The target was a conserved crenarchaeal protein from Thermoprotei.

Target sequence: MAVVDASVVIKWYTKEEYSDDANRLKRAYSEGLVDLKAPCILPFEVINGLKYTYNLGEEELVIISKILDDFQITYYSFFDTEEIITFSMKYGITIYDSAYITLGKTLGEEVYTADEKLLRKVRSLQWAKHIKDFKI

Starting minibinder sequence: GLSPKEKVKIVLRAIRDAYKVARSRGIGDVAKEAKRLFLEYRAKNADLLADDPEDAADLAEILDLQ

Every structure and binding outcome described here was computed, and none was measured in an experiment.

## Mutant 1: A14Y and Y41K

Binder Ala14, in helix 1, rested against target Tyr13. Binder Tyr41, in helix 2, touched target Glu59 and Ile63 and hydrogen-bonded to Glu60. The call for A14Y with Y41K was that predicted binding went down, so the starting design remained the reference. The mutant could not be placed reliably on the target, leaving no contacts to interpret and no way to apportion the loss.

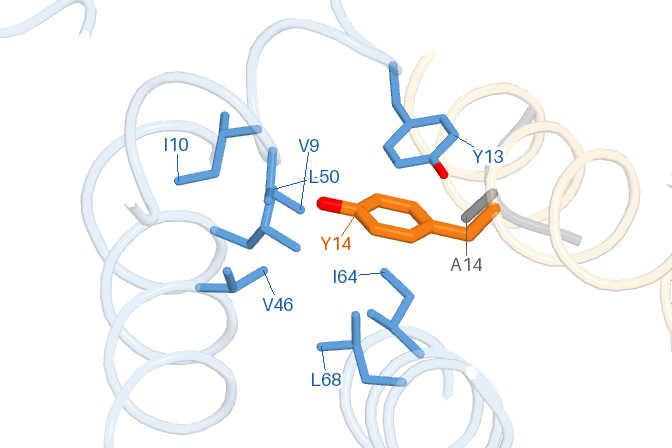
A14Y, with the old side chain in gray, the new one in orange and target residues including Tyr13, Leu50 and Ile64 in blue. Here and below, any dashes link polar atoms that lie close in one sampled model; the discussion ignores those that don't recur across predictions.

## Mutant 2: P4K

Binder Pro4, early in helix 1, had no consistent contact with the target. Honestly, the P4K mutant looked like a wash in the prediction, and it was not kept. Lysine found no partner either, probably because this position lay outside the interface.

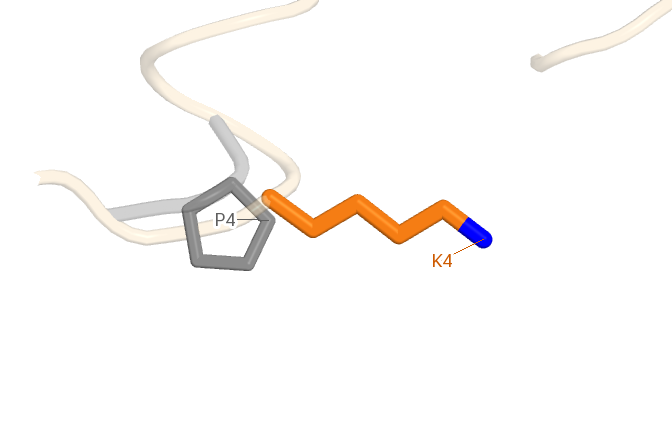
P4K on the binder, with no target residue near enough to be drawn.

## Mutant 3: A18M and V21I

In binder helix 1, Ala18 touched target Ile67, while Val21 sat against target Tyr29, Ser30 and Phe71. Predicted binding strength for the double mutant seemed higher than for the reference, and both substitutions were carried forward. Binder Met18 reached beyond target Ile67 to Asp70 and Phe71, whereas isoleucine kept the valine's partners. The long, flexible methionine plausibly covered more nonpolar surface, although this mutant alone could not divide the credit.

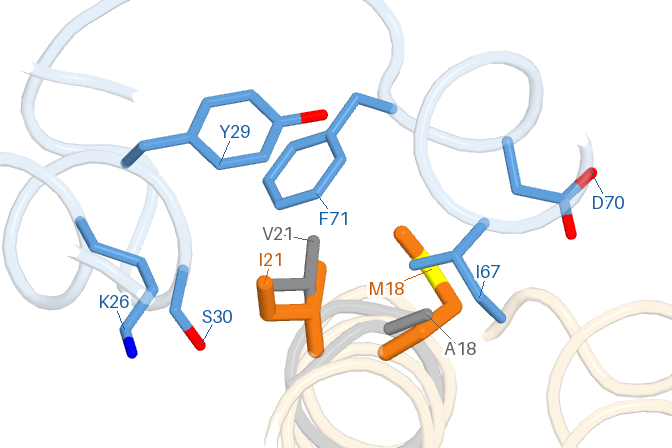
A18M and V21I beside target Tyr29, Ser30, Ile67, Asp70 and Phe71.

## Mutant 4: E33R

Binder Glu33, in helix 2, made no lasting contact with the target. Versus the reference, the E33R mutant was probably the stronger binder as modelled, and it became the new reference. Arg33 formed a salt bridge with target Asp70. Replacing a negative charge with a positive one near that carboxylate likely outweighed losses elsewhere, including the hydrogen bond from binder Tyr41 to target Glu60.

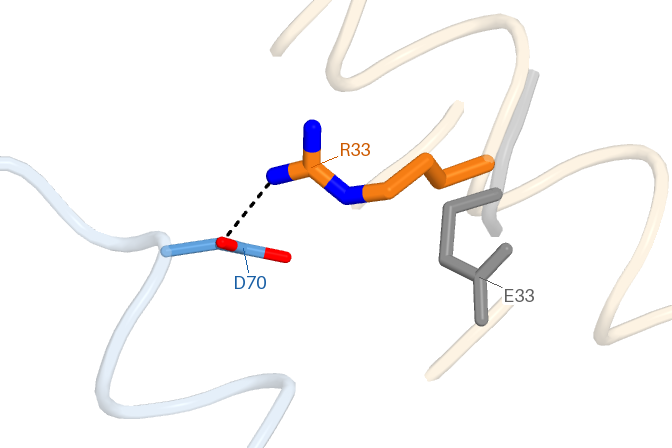
E33R beside target Asp70.

## Mutant 5: A14L and K20S

In binder helix 1, Ala14 lay against target Tyr13, and Lys20 only grazed target Ser30. The call for this pair was that predicted binding fell sharply, and neither substitution was kept. Leucine added contacts with target Ile64 and Ile67, while serine stayed peripheral. However, binder Ile10 lost target Leu56, and binder Ser24 lost its hydrogen bond to the target Ser30 backbone. The leucine may have wedged the helix out of position, though it was not tested alone.

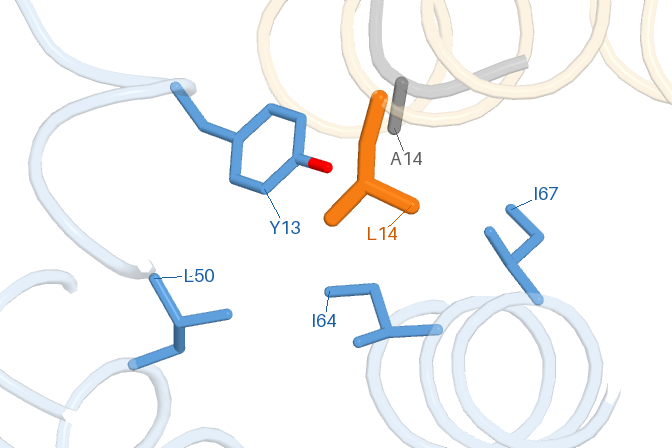
A14L among target Tyr13, Leu50, Ile64 and Ile67.

## Mutant 6: I21L and Y41H

Binder Ile21 contacted target Lys26, Tyr29, Ser30 and Phe71, and binder Tyr41 lay over target Glu59 and Ile63. This mutant honestly looked like a large step backward in predicted binding, and the reference stood. Leucine no longer reached target Lys26, histidine no longer reached target Glu59, and binder Arg25 came away from target Ser30. Leucine's different branching may have fitted less well, but the histidine could also have contributed.

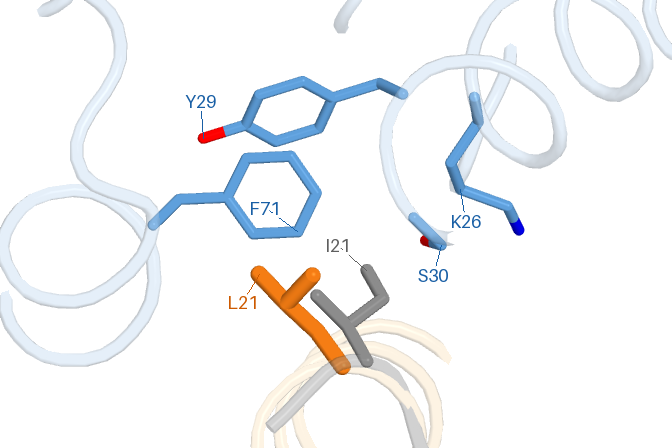
I21L beside target Lys26, Tyr29, Ser30 and Phe71.

## Mutant 7: M18A

This substitution restored alanine in place of binder Met18, which spanned target Ile67, Asp70 and Phe71. Computed binding strength for M18A seemed lower than for the reference, so methionine stayed. Alanine reached only target Ile67. With binder Ile21 still present, the reversion showed that Met18 mattered in its own right, probably through its longer reach.

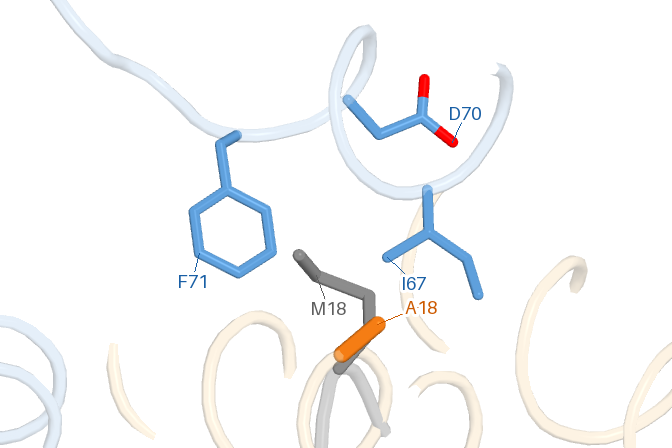
M18A beside target Ile67, Asp70 and Phe71.

## Mutant 8: A14E and K20V

Binder Ala14 touched target Tyr13, and binder Lys20 skimmed target Ser30. Versus the reference, the double mutant was predicted to be much the weaker binder, and it was dropped. Glutamate gained a salt bridge with target Lys26, while valine had no regular partner. Binder Ile10 lost target Leu56, and binder Ile21 lost target Lys26. The new ion pair may not have repaid the cost of fitting a larger, charged group into mostly nonpolar surroundings, though K20V could not be excluded as a cause.

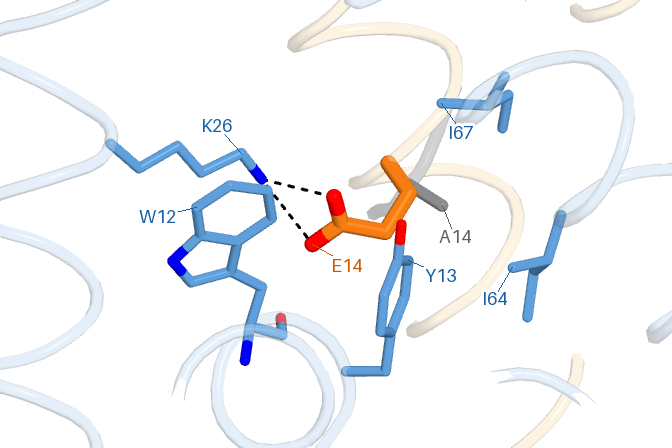
A14E among target Trp12, Tyr13, Lys26, Ile64 and Ile67.

## Mutant 9: D17Y

Binder Asp17, in helix 1, formed a salt bridge with target Lys26. The call for D17Y was that modelled binding went far down, so aspartate stayed. Tyrosine lay against target Trp12, Tyr13 and Lys26, but the charge pairing was gone. The added aromatic contact apparently could not replace it.

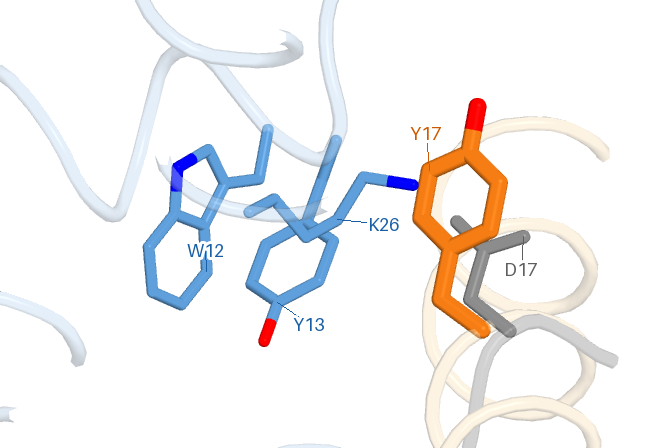
D17Y beside target Trp12, Tyr13 and Lys26.

## Mutant 10: Y41V

Binder Tyr41 leaned on target Glu59 and Ile63. Honestly, the computed result for Y41V looked like a draw, and tyrosine was retained. Valine only brushed target Ile63, suggesting that the ring contributed little in this reference. That made I21L the likelier cause of the loss in mutant 6, although histidine need not behave like valine.

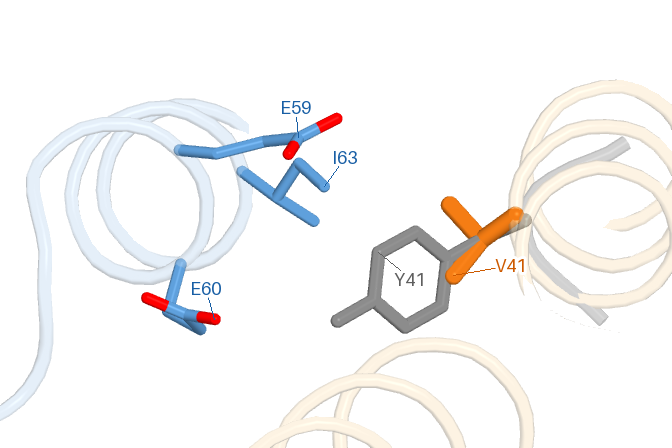
Y41V beside target Glu59, Glu60 and Ile63.

## Mutant 11: D17F and I27V

Binder Asp17 paired with target Lys26, while binder Ile27, in the loop after helix 1, lightly touched target Gln72. Predicted binding strength for the double mutant seemed far lower than for the reference, and it was set aside. Phenylalanine contacted target Trp12, Lys26 and Phe71, and valine remained marginal. As with D17Y, the missing salt bridge was the likely cause, although the loop substitution was not tested separately.

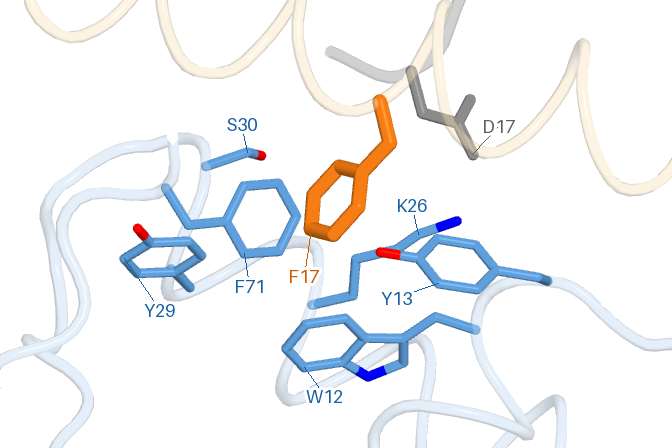
D17F among target residues including Trp12, Lys26 and Phe71.

## Mutant 12: V11A

Binder Val11, in helix 1, sat against target Glu60 and Ile63. Versus the reference, V11A was expected to be the stronger binder, and it was carried forward. Alanine kept the same partners, and binder Tyr41 regained its hydrogen bond to target Glu60. The smaller side chain may have let the binder settle more comfortably against this target helix.

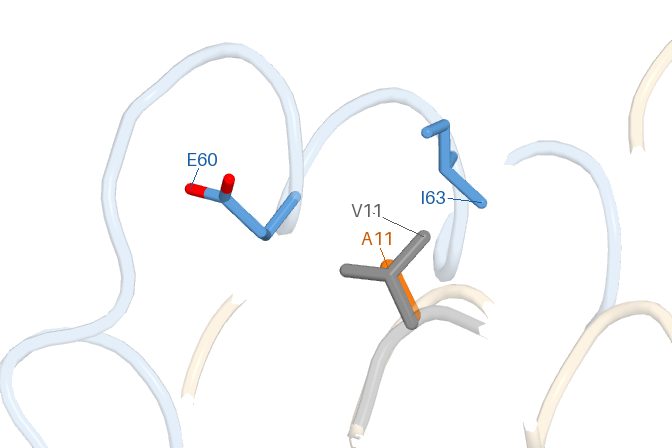
V11A beside target Glu60 and Ile63.

## Mutant 13: D17E

This substitution lengthened binder Asp17, the salt-bridge partner of target Lys26, by one methylene group. The call for D17E was that predicted binding dropped steeply, and the reference was unchanged. Glutamate kept the salt bridge and nothing else shifted, so the contacts did not explain the result. Charge alone was evidently insufficient, and aspartate's compact size may also have mattered, since every replacement tried was larger.

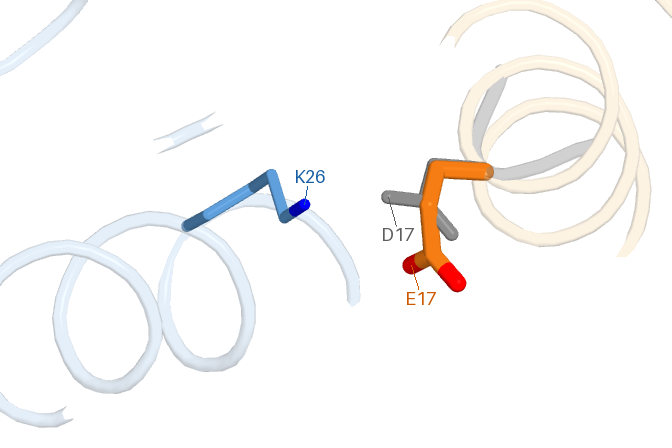
D17E beside target Lys26.

## Mutant 14: I15A and I27Q

Binder Ile15, in helix 1, contacted target Ile63, and binder Ile27 now rested on target Gln72. Honestly, the double mutant looked like an improvement in predicted binding, and it became the reference. Alanine only grazed target Ile67, while binder Leu37 gained contact with target Lys66 and Ile67. Binder Gln27 hydrogen-bonded to target Gln72, as did binder Arg25, which gave up its salt bridge with target Asp35. Closer seating of helix 2, better polar pairing at the loop, or both could have been responsible.

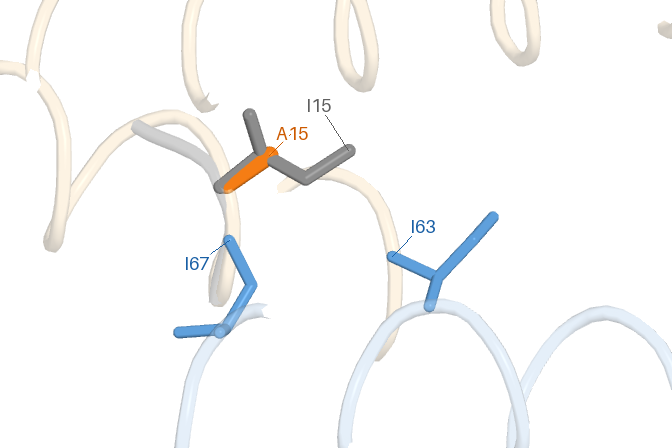
I15A beside target Ile63 and Ile67.

## Mutant 15: A15S

Binder Ala15 made only glancing contact with target Ile67. Modelled binding strength for A15S seemed level with the reference, so alanine stayed. Serine lightly touched target Ile63 and Ile67 and made no hydrogen bond across the interface. Either small side chain appeared to fit.

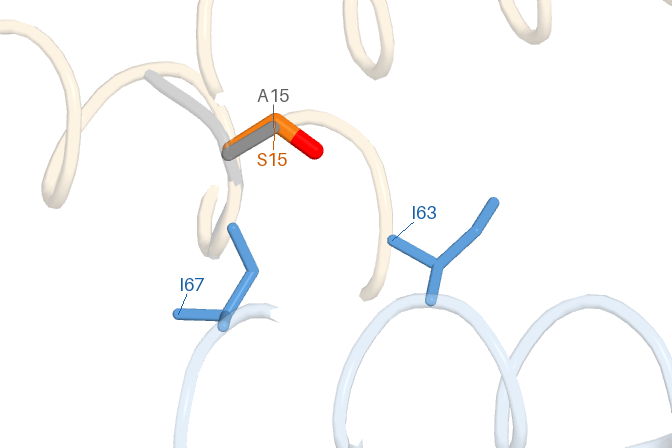
A15S beside target Ile63 and Ile67.

## Mutant 16: K7W and A14I

Binder Lys7, in helix 1, lay along target Asn55, Leu56 and Glu60 and hydrogen-bonded to the Asn55 backbone. Binder Ala14 touched target Tyr13 and Ile67. Versus the reference, this mutant was predicted to be a far weaker binder, and it was not kept. Tryptophan retained the lysine's neighbors but lost the hydrogen bond. Isoleucine added target Ile64, while binder Ile10 lost target Tyr13. The missing bond and crowding at position 14 were both plausible causes.

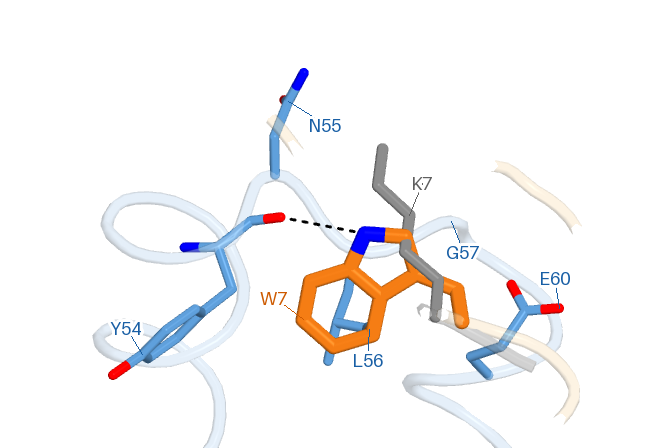
K7W beside target residues including Asn55, Leu56 and Glu60.

## The best design and what the predictions favored

Mutant 14 was the best design overall, carrying V11A, I15A, A18M, V21I, I27Q and E33R. Its predicted binding was far better than that of the starting design, and its interface was modelled with confidence.

Final sequence: GLSPKEKVKIALRAARDMYKIARSRGQGDVAKRAKRLFLEYRAKNADLLADDPEDAADLAEILDLQ

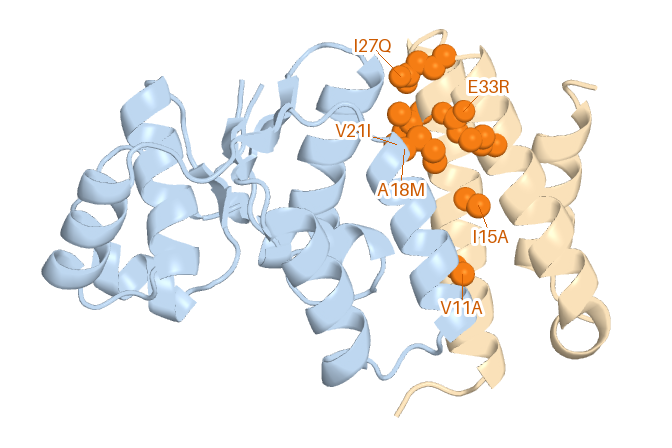
The final complex, with the target in pale blue, the binder in pale orange and side chains that differ from the start as orange spheres.

The predictions favored an interface carried mainly by binder helix 1, with small side chains facing target Tyr13, Glu60, Ile63 and Ile67. That meant alanine at binder positions 11 and 14, and alanine or serine at 15. Farther along, they favored larger nonpolar groups: binder Met18 across target Ile67 and Phe71, accompanied by binder Ile21 against target Tyr29 and Phe71.

Around this core, the favored design matched polar groups. Binder Asp17 paired with target Lys26, and binder Arg33 with target Asp70. Binder Lys7 hydrogen-bonded to the target Asn55 backbone, and binder Arg25 and Gln27 to target Gln72, although their separate contributions were not established. Binder position 4 tolerated lysine, and position 41 tolerated valine when tested.

The predictions argued most clearly against replacing binder Asp17, even with glutamate, and also against shortening Met18 to alanine. Every mutant with a larger residue at binder position 14 lost ground, as did those with Leu21 or Trp7, though each carried a second substitution. Extra bulk was favored where there seemed to be room for it, and added contacts alone did not ensure better predicted binding.